# Substitutions in a minibinder against an EFCAB10-like protein

The target was a Braconidae protein, or possibly one domain of it, similar to human EF-hand calcium-binding domain-containing protein 10 (EFCAB10).

Target sequence: MSAQEAGSSKDKSKAPPKTRNYAEVKEDPLDTGLSKGENSQIGGCDSPQQTGNVCPKHKAHEYLTSHKIFELNNYLISHLLIDEPDNPIEYLADLIERCLLFKTGQGPPPLIFTDRHIDGIFQSFDPLHTGSITLDQYNTAIKLLGIADYNQNPRECVPGKVDKEVFHAEVKKCMINGVEEIIGKNSK

Starting binder sequence: GKSAELLKALERFRRIAEGALASIDEEDISEEARRILYEAARETLDDVDAIENSDEDDESEEVLELLLNIISNLSTIILTSSSSN

Modelled complex:
């Protein structure tokens, strides 16, 4: 079974049941040729520096795919930079699998900051462990986590103060929304 | 030789690519996206095979370049696969 994966693919105008022969590959590595590196290539499409070598529909698809690829790759790199794992490749393999499970609704979102990170930033603004921070501290703490789009009018436990539960929930919501925007778990 | 950690990661990469191929005709995606998904999954398997058959160690330039290409193709698989409803 694995040995018949060679050759060129046929046109796939429609998706009938498994009669397509995907084993035939046309030496067109689209996944590695997303807009960035392939513009300098020789031998693929003719004249990558000219606008006529790619049809309008293919060019639009390439643009959208490479934009999302770039965002996803930056997201994966952010995990590496924050966690600094001893074995980056094994870590990435696990992370990618978690991304797929999340996208298919079979796992939690792989968030960049853990509960410990969120608790740590809150504690830095509440060293006396009172359980709340000011609205100014709330805004500052969320921005330190790199979150730009968040609820700037949170529920206040007393006027001018936000408790840990509200802070934690908002940070989690924002991180989940961020990964959904990149990966596209569209359960709703 | 290759470390146990690398070999375990390669197993995961292979499983992801094989899973994508096993369900590819049932994915609710455009035909262009289906072709892209197929090629990403196929190339991942080829690169995994190339690393496994190489005499190089984990830190060789050849292995690192193949690994980077695998990560790029797996990102494509993530983005091109359909979401759960």
């Amino acid at each position: 079974m694995s040995a018949q994966e060679a050759g060129s693919s046929k046109d796939k105008s429609k998706a009938p049941p498994k009669t397509r022969n995907y084993a035939e590959v046309k030496e067109d590595p689209l996944d590695t040729g997303l807009s960035k590196g392939e513009n300098s290539q020789i031998g693929g499409c003719d004249s990558p520096q000219q606008t006529g070598n790619v049809c309008p529909k293919h060019k639009a698809h390439e643009y959208l795919t490479s934009h999302k690829i770039f965002e996803l790759n930056n997201y994966l790199i952010s995990h590496l930079l924050i966690d600094e794992p001893d074995n980056p490749i094994e870590y990435l393999a696990d992370l990618i699998e978690r991304c797929l499970l999340f996208k298919t609704g079979q796992g939690p979102p792989p968030l960049i900051f853990t509960d410990r990170h969120i608790d740590g930033i809150f504690q830095s603004f509440d060293p006396l462990h009172t359980g709340s921070i000011t609205l100014d501290q709330y805004n500052t703490a969320i921005k330190l986590l790199g979150i730009a789009d968040y609820n700037q009018n949170p529920r206040e436990c007393v006027p001018g103060k936000v408790d840990k539960e509200v802070f934690h929930a908002e940070v989690k919501k924002c991180m989940i929304n961020g990964v959904e925007e990149i990966i596209g778990k569209n359960s709703k | 030789g290759k470390s146990a950690e690398l070999l375990k990661a390669l197993e995961r990469f292979r499983r992801i690519a094989e899973g994508a191929l096993a369900s590819i005709d049932e994915e609710d995606i455009s035909e262009e996206a289906r072709r892209i998904l197929y090629e990403a999954a196929r190339e991942t398997l080829d690169d995994v095979d190339a690393i496994e058959n190489s005499d190089e160690d984990d830190e060789s330039e050849e292995v690192l370049e193949l690994l980077l290409n695998i990560i790029s193709n797996l990102s494509t698989i993530i983005l091109t696969s359909s979401s759960s409803n």

All structures and effects on binding described here were computed by prediction, and none was measured in a laboratory.

1. The first candidate introduced R15E+E39L into the starting binder, the initial baseline. Arg15 had grazed target Glu97, and Glu39 had no stable contact. The pair was predicted to be neutral and was not kept. Glu15 brought a like charge near Glu97, Leu39 brushed target Val25, and binder Ile71 lost target Leu92, all without evident net cost.

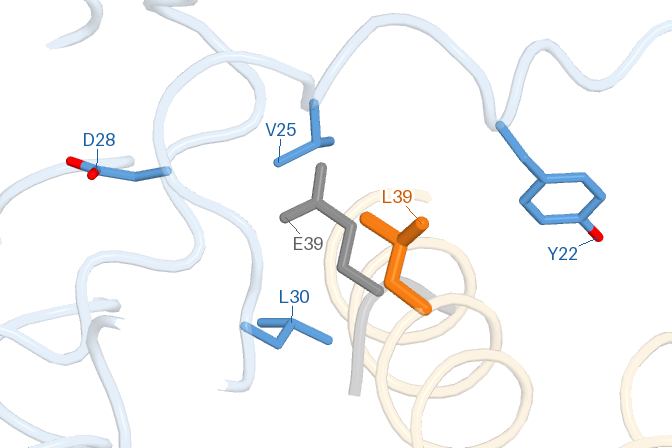
E39L near target Tyr22, Val25 and Leu30, with the old side chain gray, the new one orange and target residues blue. Each close-up shows one of several predicted models, with close polar atoms joined by dashes; the text counts only contacts that most of the models share.

2. I16M altered a first-helix residue that lay against target Glu97 and Leu100. It was predicted to stabilize the complex and entered the baseline. Met16 kept both neighbors and added target Ile96, while the binder shifted and its Leu79 gained target Ile183. The longer, flexible side chain probably fitted this hydrophobic patch more closely.

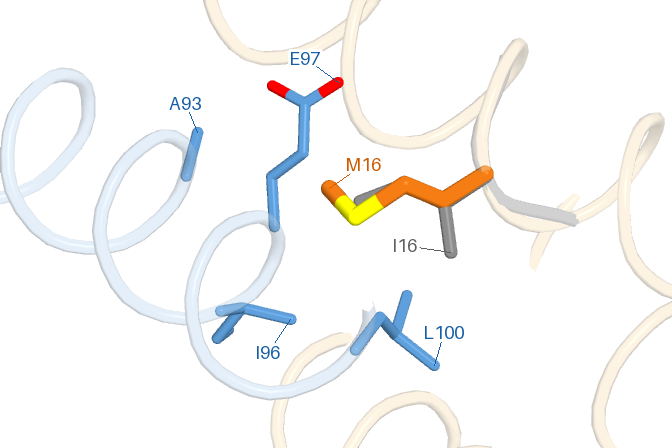
I16M with target Ile96, Glu97 and Leu100, the old binder overlaid on the new pose.

3. E52N replaced a second-helix residue with no lasting target contact. The candidate ranked level with the baseline and was set aside. Asn52 also stayed clear of the target, although a repositioning separated binder Glu32 from target His58.

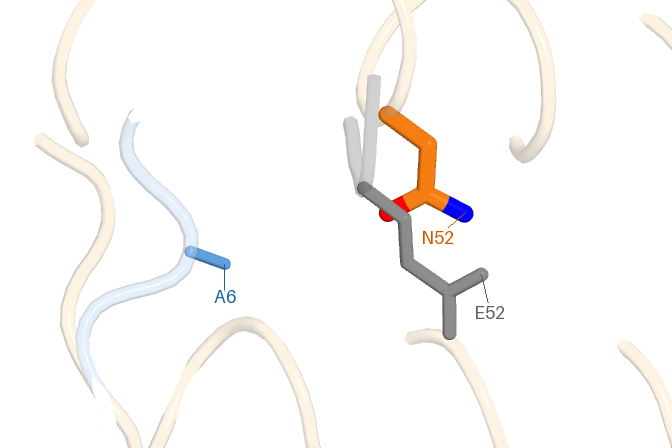
E52N with target Ala6.

4. In E5A+S81T, Glu5 had rested against target Asn87, and Ser81, in the binder's tail, had made a backbone hydrogen bond to target Lys103. This candidate ranked better and became the baseline. Ala5 only skimmed target Asn87 and Glu90, while Thr81 kept the bond and reached target Leu100. Threonine's methyl group may have added hydrophobic contact, or removing Glu5 may have eased repulsion from Glu90; the effects were not separated.

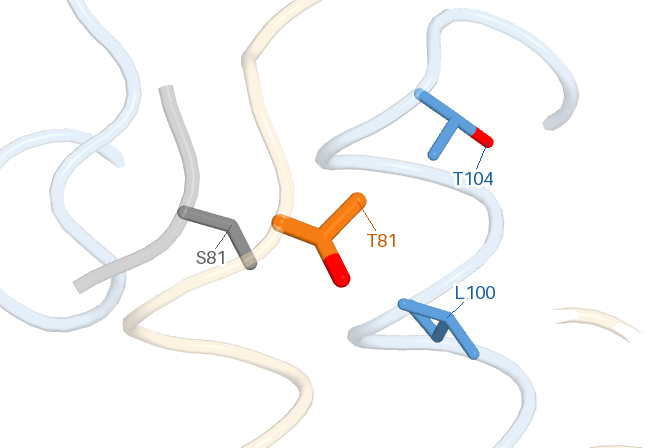
S81T with target Leu100 and Thr104.

5. I36T+S72Y+S83A changed Ile36 and Ser72, neither in regular contact with the target, and Ser83, which adjoined target Lys185. The combination was predicted to be beneficial and was carried forward. Thr36 remained unengaged, Tyr72 met target Ile69, and Ala83 lay against both Lys103 and Lys185 of the target. Extra nonpolar contact was a plausible cause, but no single substitution could be credited.

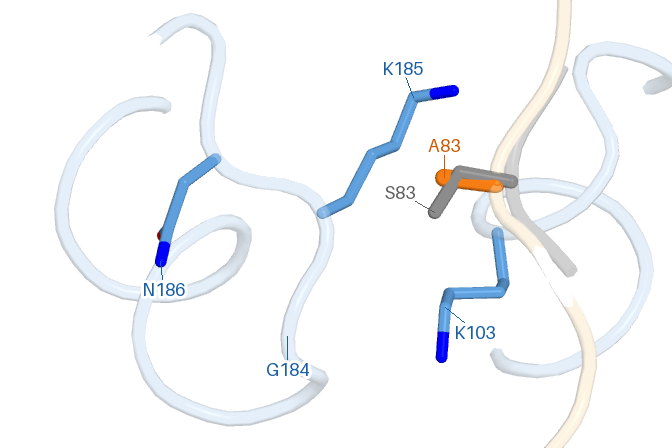
S83A with target Lys103, Gly184 and Lys185.

6. K8R+N69Q+I78V came next. Lys8 had lightly touched target Glu90, Asn69 had no partner, and Ile78 sat among target Leu72, Leu100 and Ile183 with its backbone bonded to Lys103. The ranking was essentially unchanged, so the baseline stood. Arg8 formed a salt bridge with Glu90, Gln69 grazed target Arg20, and Val78 kept isoleucine's contacts while adding target Cys99. The new bridge may have been worth little because water competes for exposed charges.

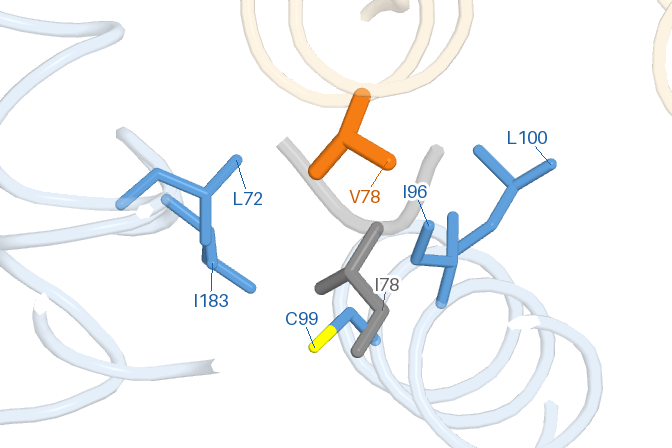
I78V with target Leu72, Cys99, Leu100 and Ile183.

7. A33D+S75M+I78V combined the same Ile78 substitution with changes at Ala33, which lacked a partner, and Ser75, which touched target Leu72 and hydrogen-bonded to Asn73. The predicted effect was neutral, and nothing was retained. Asp33 brushed target His61, and Val78 preserved the existing contacts. Met75 spread across target Ile69, Leu72, Asn73 and Leu76, perhaps compensating for the lost hydrogen bond.

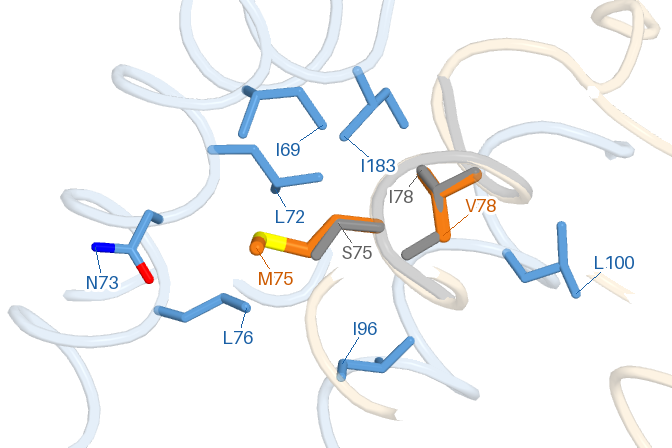
I78V and S75M with target Ile69, Leu72, Asn73, Leu76 and Leu100, the old binder overlaid on the new pose.

8. L67A+I78V+S82P involved Leu67, which met target Ile89, Ile78 in its hydrophobic site, and Ser82, in marginal contact with target Lys103 and Thr104. It ranked alongside the baseline and was not adopted. Each new residue kept its predecessor's partners, suggesting that position 67 did not need leucine's bulk and that the tail could accommodate proline.

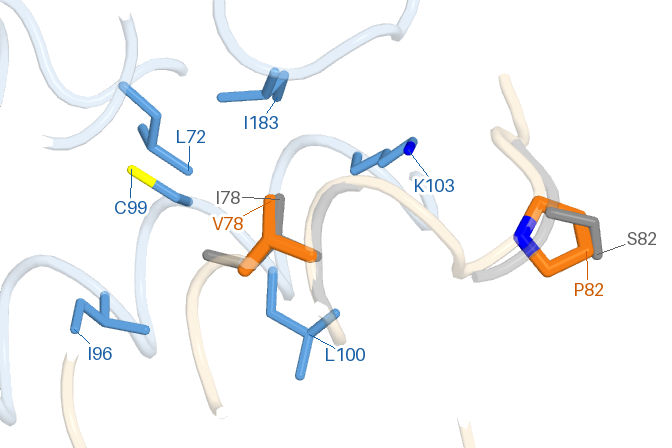
I78V and S82P with target Leu72, Leu100, Lys103 and Ile183, the old binder overlaid on the new pose.

9. A33D was then tested alone, at a position that had made no persistent contact. It was predicted to be neutral, leaving the baseline intact. Asp33 again just reached target His61, apparently too loosely to matter.

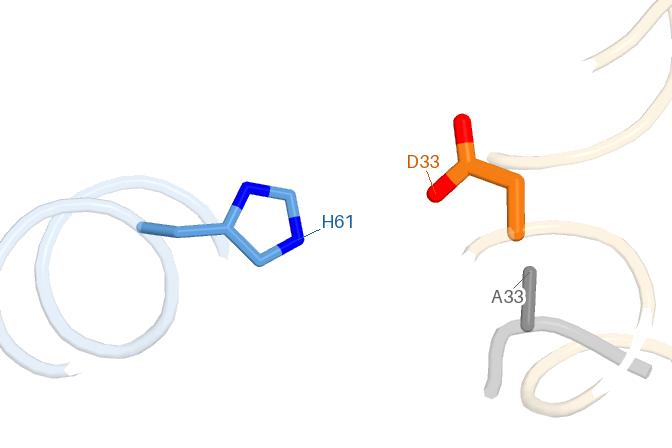
A33D with target His61.

10. In E43R+L74A+S84P, Glu43 had been free of the target, Leu74 had leaned on target Ile96, and the Ser84 backbone had bonded to target Lys103, Gly105 and Lys185. No net change in stability was predicted, and the candidate was dropped. Ala74 nearly lost Ile96, and Pro84, which lacks an amide hydrogen, gave up those bonds and settled against target Thr104. Gains may have offset these losses: Arg43 bonded to the target's Glu27 backbone, and binder Asp25 and Glu31 paired with target Arg20.

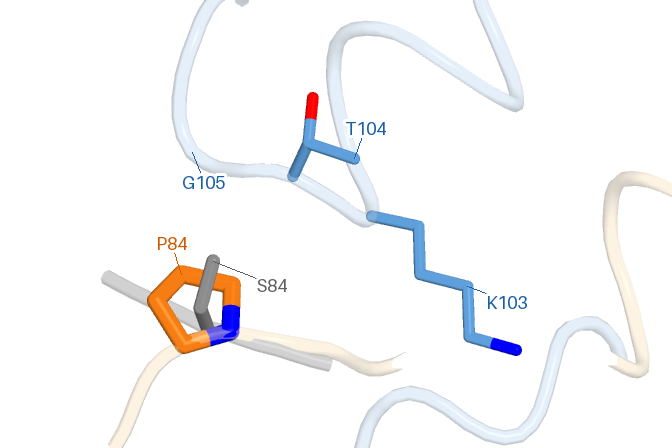
S84P with target Lys103, Thr104 and Gly105, the old binder overlaid on the new pose.

11. L6F+L79F+N85L replaced Leu6 and Asn85, which grazed target Ile89 and Lys185 respectively, and Leu79, which contacted target Lys68, Ile69 and Ile183. The candidate ranked worse and was discarded. Phe6 engaged Ile89, Phe79 added target Gly184, and Leu85 had no stable partner. The rings may have displaced the binder unfavorably, since its Ala5 lost target Glu90 and its Arg15 lost a salt bridge that the baseline made with target Glu97.

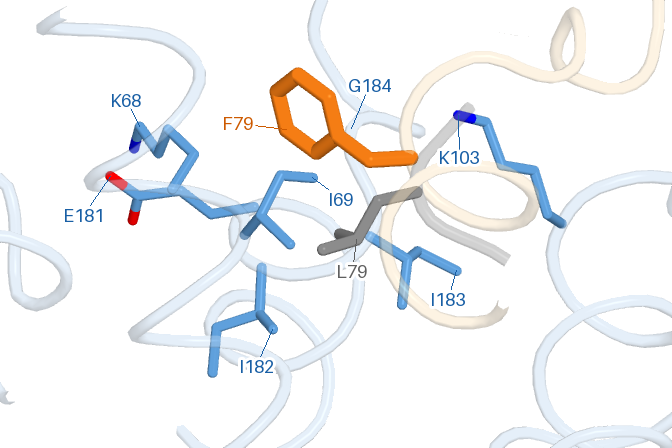
L79F with target Lys68, Ile69, Ile183 and Gly184.

12. S75K+I78M changed Ser75, beside target Leu72 and Asn73, and Ile78, beside target Leu72, Leu100 and Ile183. The pair was predicted to be strongly deleterious and was rejected. Both new residues touched more of the target, but binder Ala9, Leu74 and Thr81 lost target Ile89, Ile96 and Leu100, respectively. Since methionine had been tolerated at 75, length alone there seemed an unlikely cause. Lysine's charge beside target Ile69 and Leu76, or crowding by Met78, may have been responsible.

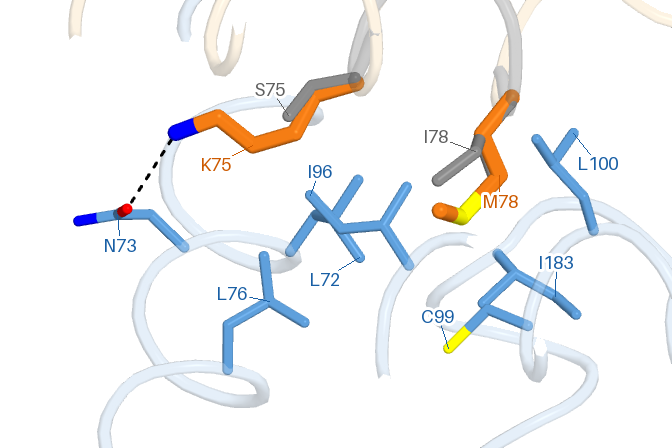
I78M and S75K with target Leu72, Asn73, Leu76, Ile96 and Leu100, the old binder overlaid on the new pose.

13. R12Y+L74Y+S82E removed Arg12, which formed salt bridges with target Asp94 and Glu97, Leu74, which met target Ile96, and Ser82, which skimmed target Lys103 and Thr104. It ranked far worse and was abandoned. The binder could not be placed reliably, so its new contacts were unknown. Lost charge pairing or excess bulk at 74 could each explain the result.

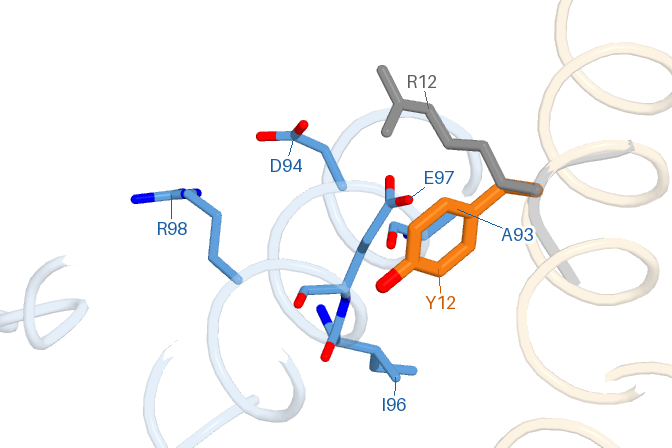
R12Y with target Ala93, Asp94 and Glu97, the variant overlaid on the baseline pose.

14. Y72N+A83S replaced Tyr72, which lay against target Ile69, and Ala83, next to target Lys103 and Lys185. The prediction was neutral, and the baseline was retained. Asn72 hydrogen-bonded to target Asn73 and Ser83 to the target's Gly184 backbone, while binder Arg15 lost its salt bridge. Polar contacts could apparently stand in for nonpolar ones here, so neither Tyr72 nor Ala83 appeared essential.

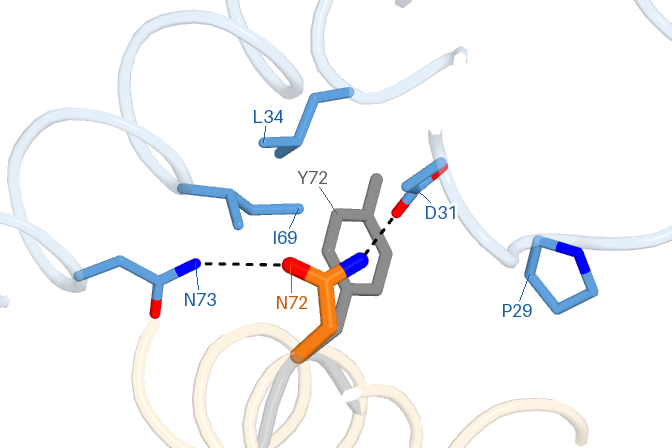
Y72N with target Ile69 and Asn73, the old binder overlaid on the new pose.

15. A9V+I71L altered Ala9 and Ile71, which contacted target Ile89 and Ile96, respectively. The pair was predicted to destabilize the complex and was not kept. Val9 met target Glu90 instead, and Leu71 only brushed target Leu92 and Ile96. Binder Ala5, Arg12 and Arg15 also lost contacts, suggesting that the altered shapes unseated the first helix.

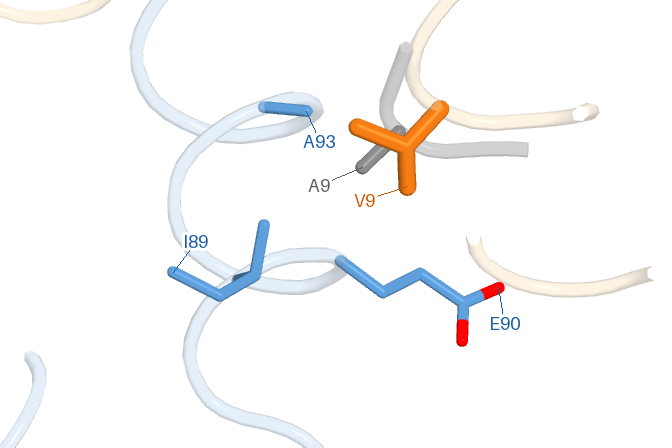
A9V with target Ile89, Glu90 and Ala93.

16. L67M+I78A changed Leu67, against target Ile89, and Ile78, among target Leu72, Leu100 and Ile183. A large destabilization was predicted, and the baseline stayed. No dependable binding arrangement emerged. Alanine may have underfilled a site that valine could still occupy, although Met67 could also have contributed.

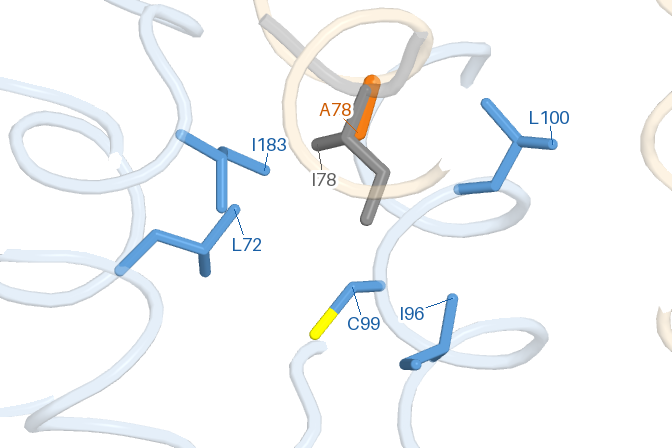
I78A with target Leu72, Leu100 and Ile183, the variant overlaid on the baseline pose.

17. E32Y+I71R+I78L replaced Glu32, which grazed target His58, Ile71, against target Ile96, and Ile78, in its hydrophobic site. This candidate ranked far worse and was rejected, with its placement too uncertain to assign contacts. Arg71 would have brought charge into a nonpolar region, and leucine's different branching may have fitted poorly at 78, but neither was isolated.

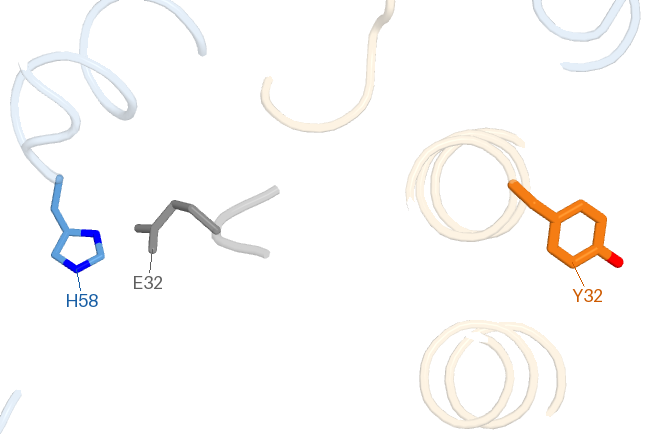
E32Y with target His58, the variant overlaid on the baseline pose.

Candidate 5 was the best overall, carrying E5A+I16M+I36T+S72Y+S81T+S83A. It ranked far better than the starting binder, and its interface was predicted with confidence.

Final binder sequence: GKSAALLKALERFRRMAEGALASIDEEDISEEARRTLYEAARETLDDVDAIENSDEDDESEEVLELLLNIIYNLSTIILTTSASN

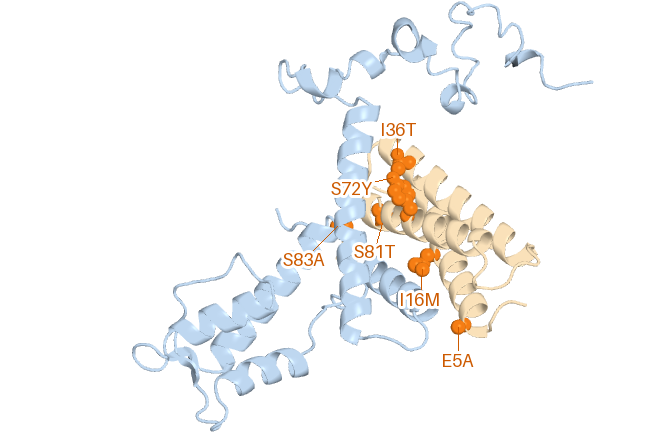
The final complex, with the target pale blue, the binder pale orange and side chains that differ from the start as orange spheres.

The predictions favored closely fitted nonpolar side chains from the binder's first and third helices over target Ile69, Leu72, Ile89, Ile96, Leu100 and Ile183. Methionine at binder position 16 was the only isolated gain. Position 78 appeared to need a β-branched residue, isoleucine or valine, supported by a small Ala9 and by Phe13, Ile71 and Leu79. Around this core, the favored design paired Arg12 with target Asp94 and Glu97, and bonded its tail backbone to target Lys103, with Thr81 against target Leu100.

Binder positions 67 and 74 tolerated alanine, and the second helix offered no demonstrated gain. The changes to avoid, with the caveat that each was tested in combination, were added bulk at 9, 74 or 79, positive charge at 71 or 75, loss of Arg12, and alanine, leucine or methionine at 78. Additional local contacts brought no predicted benefit when they came at the expense of the wider fit.